User: The target is ubiquitin-fold modifier-conjugating enzyme 1 from Drosophila pseudoobscura pseudoobscura.

Target sequence: MVDDSTRKTLSNIPLLQIRAGPREKDVWVQRLKEEYHALIMYVKNNKQSGSDWFRLESNKEGTKWFGKCWYMHNLLKYEFDVEFDIPVTYPTTAPEIALPELDGKTAKMYRGGKICLTDHFKPLWARNVPKFGIAHAMALGLAPWLAVEVPDLIEKGIITYKEK

Starting minibinder: MRSSELEASREENWEWLQGEGRDLLREAYEEAIREGDEKRVKAAEELKEEMDRAERYGASDEELDDMMRKLFRIIR

Predicted structure:
């Protein structure tokens, strides 16, 4: 059962239909179009609500994704590089999102800066294959991780605000 | 995955791109003008031309994907 916050987040992101990973050529192209559509609508909604918190790009093949994410804490905007590859078993397997700048700075992270998601994430993702995509991994994976971890890291003095 | 689902998905993406997609592109173009972002202005103009050609002459799945990717980069 999803909580109200998760349900509200999901209402802002189009669901996907095509079950295809990067090795499935023409079908993968159809899946990629759905991924860009969902991401565009999610970013548009975020800008309209004042919660514009990430930017992503992909290579032409849609297999390597990278960009930046931001978290507001006490009126300061913290910025992190974000990156991930699309796994060969996608969409069955969710992408492993990495924040390389934070590698080794929190127990909620695997080697290489790959964020450690809650025990609830994998079952939620699995139940919704193929309907969840990259936008959902950002919204249901990375966003909640930042909200729990970034304030803690700041309070411990492990990360500090850097003017850009 | 069934062939009918693939065709429905493609048709939905095409219709979205030529409708809401153009509106979003126009908004991003105007924003880029106000900000003086010449690269983004040029990218938006080129994408509009691509969309216009696709509307008149059709486009492959790869061309549609490329236009979606460019749009995503432009509206960022």
């Amino acid at each position: 059962m999803v909580d109200d916050s998760t349900r509200k987040t999901l209402s802002n992101i189009p669901l996907l239909q095509i079950r295809a990973g990067p090795r499935e050529k023409d079908v993968w192209v159809q899946r990629l179009k759905e991924e860009y559509h969902a991401l565009i609508m999610y970013v548009k909604n975020n800008k309209q609500s004042g919660s514009d918190w990430f930017r992503l790009e992909s290579n032409k093949e849609g297999t390597k994704w990278f960009g930046k994410c931001w978290y507001m804490h006490n009126l300061l905007k913290y910025e992190f590089d974000v990156e991930f590859d699309i796994p060969v078993t996608y969409p069955t397997t969710a992408p492993e999102i990495a924040l390389p700048e934070l590698d080794g700075k929190t127990a909620k992270m695997y080697r290489g800066g790959k964020i450690c998601l809650t025990d609830h994430f994998k079952p939620l993702w699995a139940r919704n294959v193929p309907k969840f995509g990259i936008a959902h991994a950002m919204a249901l994976g990375l966003a909640p991780w930042l909200a729990v971890e970034v304030p803690d890291l700041i309070e411990k003095g492990i990360i500090t605000y850097k003017e850009k | 995955m069934r062939s009918s689902e693939l065709e429905a998905s493609r048709e939905e993406n095409w219709e979205w791109l030529q409708g809401e997609g153009r509106d979003l592109l126009r908004e991003a173009y105007e924003e880029a003008i106000r900000e003086g972002d010449e690269k983004r202005v040029k990218a938006a103009e080129e994408l509009k031309e691509e969309m216009d050609r696709a509307e008149r002459y059709g486009a492959s799945d790869e061309e549609l994907d490329d236009m979606m990717r460019k749009l995503f980069r432009i509206i960022r």

Model: All structures and binding effects discussed here are predicted by computation, not measured in a laboratory.

User: The first variant combines Glu62→Val and Met68→Tyr in the binder's third helix. Glu62 sits near the target's like-charged Asp26, and Met68 rests against its Lys33, Tyr36 and His37. What happens?

Model: Predicted affinity is about the same, so the starting sequence remains the working design. Val62 only grazes the target's Val29, and Tyr68 keeps methionine's partners. Removing a repulsion might help, but the salt bridge from binder Arg73 to target Glu57 also disappears, so small effects may cancel.

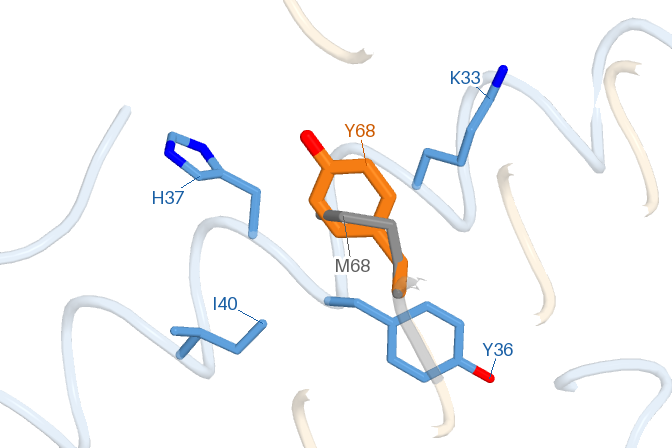
Met68→Tyr, with the old side chain in gray, the new one in orange, and target Lys33, Tyr36, His37 and Ile40 in blue. Dashes in these pictures mark polar contacts in a single prediction; the text follows the consensus of the predictions, so the two can differ.

User: What about Arg69→Glu? This third-helix arginine lies against the target's Tyr36 and Lys60.

Model: The predicted loss is large, and the change is dropped. The variant cannot be placed reliably on the target, so its contacts are unknown. A negative charge might seem suited to Lys60, but arginine's long side chain probably supplies packing that glutamate cannot replace.

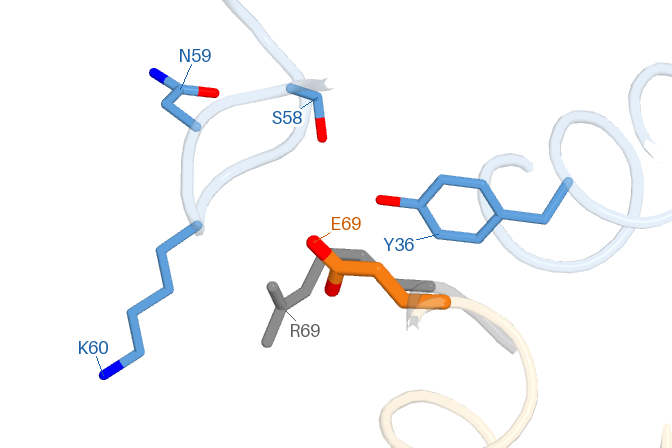
Arg69→Glu beside target Tyr36, Ser58, Asn59 and Lys60.

User: In the binder's first helix, Ser9 touches target Ile18 and hydrogen-bonds to Glu34. How does Ser9→Leu fare?

Model: It is predicted to bind far better and becomes the working design. Leu9 gives up the hydrogen bond and lies against both Gln17 and Ile18 in a target loop. The larger side chain probably covers this surface more fully, outweighing a bond for which water competes. Binder Glu62 also no longer sits close to target Asp26.

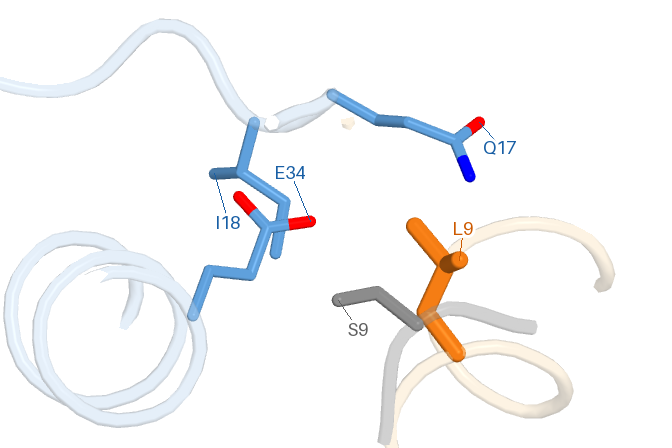
Ser9→Leu with target Gln17, Ile18 and Glu34.

User: Asp66, in the third helix, only brushes the target's Lys60. What does Asp66→Glu do?

Model: The predicted effect is probably negative, so Asp66 stays. Glu66 finds no lasting partner. Elsewhere, binder Glu31 loses a salt bridge to target Lys47, and binder Glu62 is again near target Asp26. Those shifts could contribute, but the contacts at position 66 explain little.

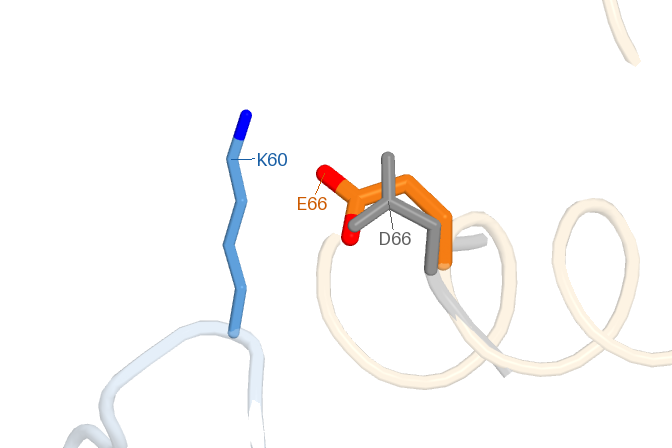
Asp66→Glu near target Lys60.

User: Consider Leu64→Ile with Phe72→Leu, both in the third helix. Leu64 touches target Lys33, while Phe72 sits against target Tyr36, Leu39, Ile40 and Leu56.

Model: Predicted affinity rises, and both changes enter the working design. Ile64 still meets Lys33. Leu72 keeps Leu39 and Ile40, leaves Tyr36 and Leu56, and reaches the target's Trp65. Binder Asp61 also settles against target Val29 and Lys33. The pair may seat the helix more comfortably while keeping its face hydrophobic, though neither change can be credited alone.

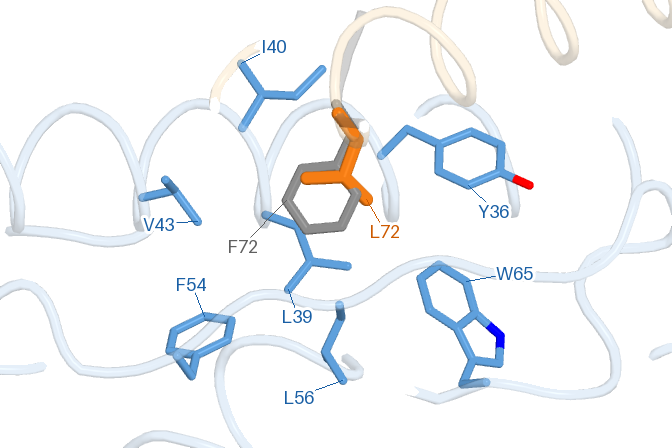
Phe72→Leu among target Tyr36, Leu39, Ile40, Leu56 and Trp65.

User: How about Asn13→Tyr in the first helix with Asp65→Trp in the third? Asn13 touches target Lys33. Asp65 contacts target Val29 and Tyr36 and hydrogen-bonds to the Lys33 backbone.

Model: This variant is predicted to bind worse and is set aside. Tyr13 spans the target's Lys33, Glu34 and His37, and Trp65 spreads over its Val29, Leu32, Lys33, Tyr36, Lys60 and Glu61. However, binder Asp61 loses its packing on Val29 and Lys33, and binder Leu72 parts from the target's Trp65. The added bulk may make contacts at the expense of its neighbors' fit.

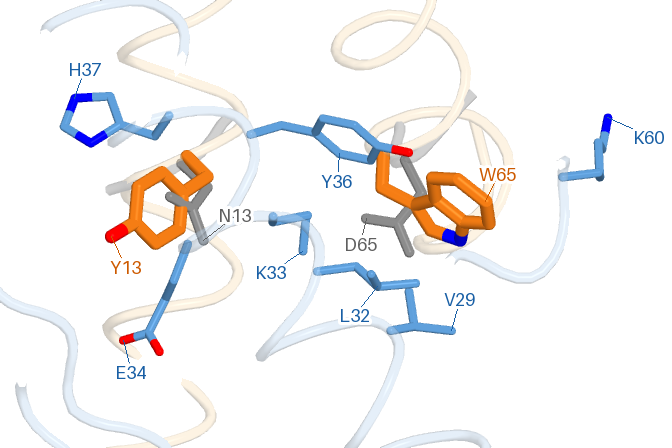
Asp65→Trp and Asn13→Tyr with target Val29, Leu32, Lys33, Glu34, Tyr36, His37 and Lys60.

User: What follows from Glu62→Phe with Met68→His? Glu62 now touches target Val29, near Asp26, and Met68 still lies across target Lys33, Tyr36 and His37.

Model: Predicted affinity falls sharply, and neither change is kept. Phe62 only skims target Val29 and Lys60, while His68 holds Lys33 and Tyr36 but misses His37. Binder Met1 and Leu6 also lose contact with target Ile18. A poorly buried ring at 62 or a more polar residue at 68 could be responsible, but the variant does not separate them.

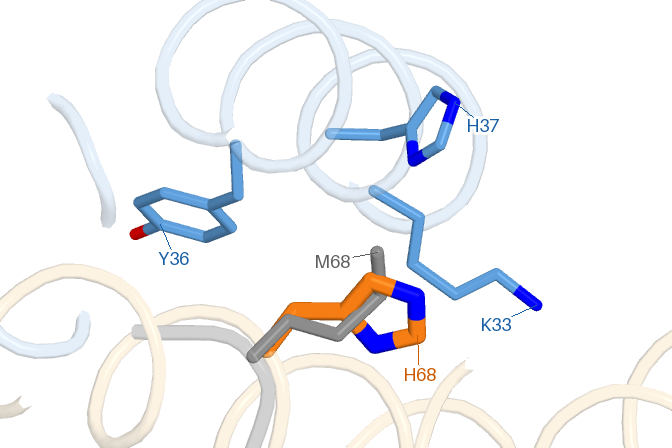
Met68→His against target Lys33, Tyr36 and His37.

User: Take Leu9→Asn with Leu72→Met. Leu9 covers the target's Gln17 and Ile18, and Leu72 meets its Leu39, Ile40 and Trp65.

Model: The predicted effect is roughly neutral, so both leucines stay. Asn9 touches Ile18 and hydrogen-bonds to target Glu34 while also packing against it. Met72 keeps leucine's partners and adds target Tyr36 and Glu57. Asparagine, being larger than serine, may fill the site adequately, or a gain at one position may mask a loss at the other.

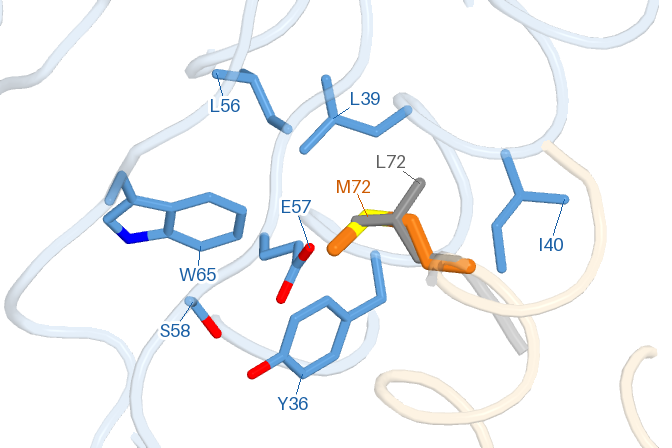
Leu72→Met among target Tyr36, Leu39, Ile40, Glu57 and Trp65.

User: The binder's C-terminal Arg76 leans on the target's Arg55. What does Arg76→Gln give?

Model: A slight predicted gain, which carries Gln76 into the working design. It touches target Val43 and Arg55, hydrogen-bonds through its backbone to Arg55, and bonds to the backbone of target Leu56. A neutral amide plausibly suits this strand because it can pair with backbone groups without putting another positive charge beside Arg55.

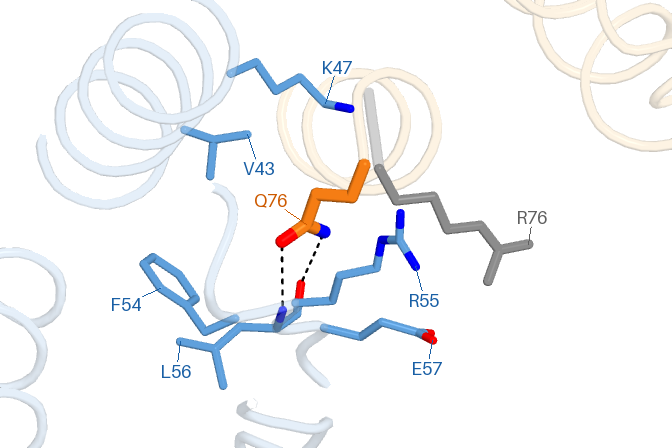
Arg76→Gln with target Val43, Lys47, Phe54, Arg55, Leu56 and Glu57.

User: And Ile64→Gln, where the isoleucine rests on target Lys33?

Model: Predicted affinity hardly moves, and Ile64 is retained. Gln64 touches the same lysine, suggesting that this contact does not require a hydrophobic residue.

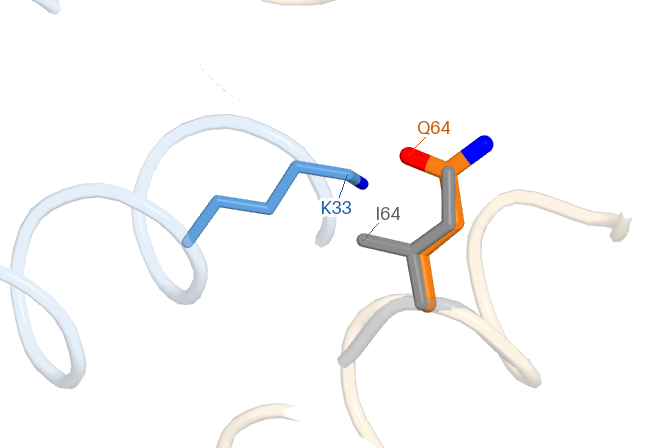
Ile64→Gln beside target Lys33.

User: What does Asn13→Tyr do alone? The asparagine still contacts target Lys33.

Model: The variant is predicted to bind about equally well, so Asn13 stays. Tyr13 again reaches target Lys33, Glu34 and His37, with no evident benefit. This points to Asp65→Trp as the likelier cause of the earlier pair's predicted loss, although the working design has changed slightly since then.

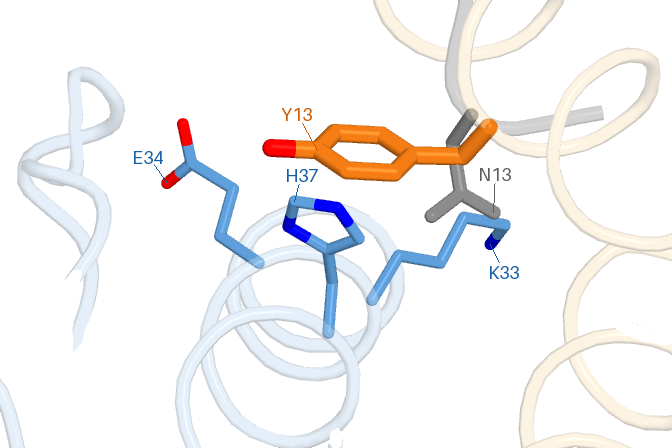
Asn13→Tyr with target Lys33, Glu34 and His37.

User: Suppose Met1→Trp accompanies Met68→Tyr. The N-terminal Met1 touches target Gln17 and Ile18, and Met68 contacts target Lys33, Tyr36 and His37.

Model: There is no clear predicted gain or loss, and both methionines remain. Trp1 keeps the same partners, while Tyr68 adds target Ile40. Binder Leu6, Leu9 and Glu20 lose some packing, so the larger rings may simply redistribute contact.

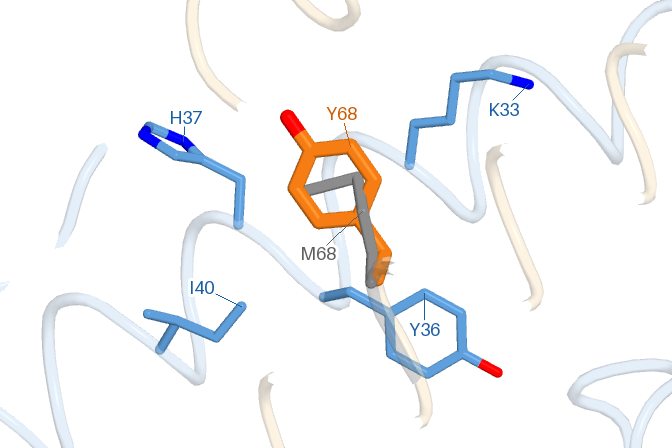
Met68→Tyr against target Lys33, Tyr36, His37 and Ile40.

User: What about Asp66→Gln, replacing the aspartate that grazes target Lys60?

Model: Predicted affinity holds level, and the working design is unchanged. Gln66 has no stable contact with the target, which suggests that the negative charge here contributes little.

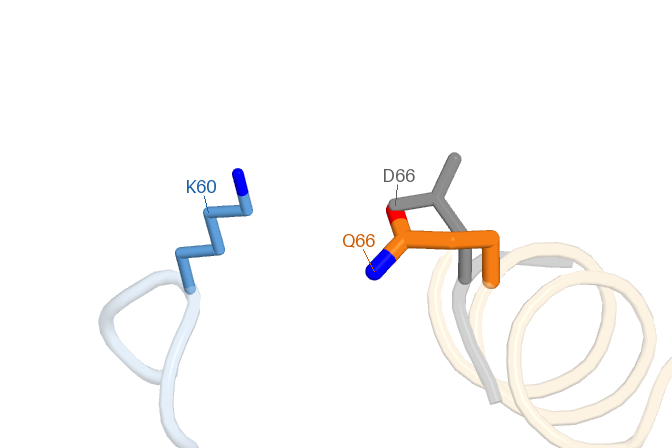
Asp66→Gln near target Lys60.

User: How does Asp66→Glu fare in the current working design, starting from that same light contact with Lys60?

Model: This time the predicted effect is negligible, and Asp66 stays. Glu66 only brushes Lys60. Binder Arg69 gains hydrogen bonds to the backbones of target Ser58 and Asn59, perhaps offset by binder Arg73 losing its salt bridge to target Glu57. The earlier, uncertain loss may have depended on the surrounding sequence.

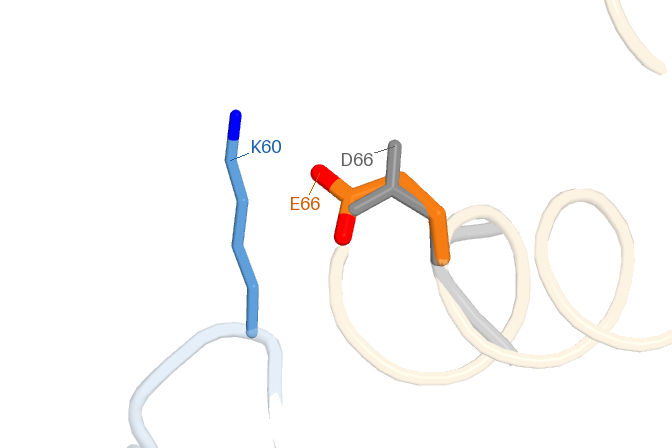
Asp66→Glu beside target Lys60.

User: Which design is best overall?

Model: The one carrying Ser9→Leu, Leu64→Ile, Phe72→Leu and Arg76→Gln. Its predicted affinity is far higher than the starting design's, and its interface is modelled with confidence.

Final sequence: MRSSELEALREENWEWLQGEGRDLLREAYEEAIREGDEKRVKAAEELKEEMDRAERYGASDEEIDDMMRKLLRIIQ

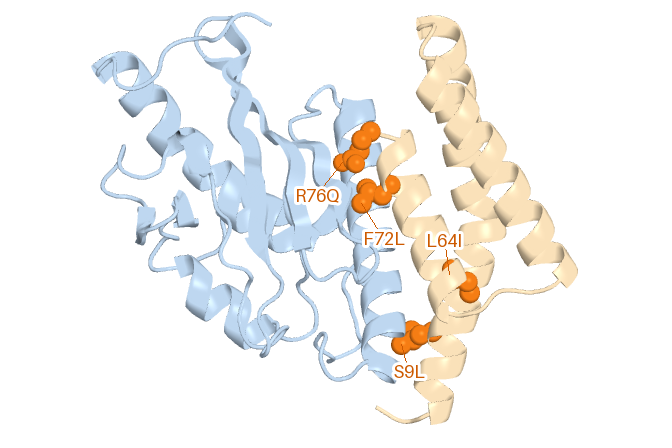
The final complex, with the target in pale blue, the binder in pale orange, and side chains that differ from the start as orange spheres.

User: What does this target want from a binder?

Model: The predictions favor two binder helices presenting mostly hydrophobic side chains. Binder Met1, Leu6 and Leu9 cover the target's Ile18, and leucine in place of serine at 9 gives the largest predicted gain, though asparagine is tolerated alongside Met72. Binder Trp16, Met68, Leu71, Leu72 and Ile75 line the target helix around His37 and Ile40. Leucine at 72 is favored together with Ile64, and position 68 appears to accept methionine or tyrosine.

Around that core, the predictions favor keeping binder Arg69 against target Tyr36 and Lys60, the acidic Asp61 and Asp65 beside target Lys33, and a neutral hydrogen-bonding residue at 76 near target Arg55. They argue against glutamate at 69, Phe62 combined with His68, and probably tryptophan at 65. The substitutions at 66 and the larger rings at 1 and 13 bring no predicted benefit, so extra bulk is no substitute for fit.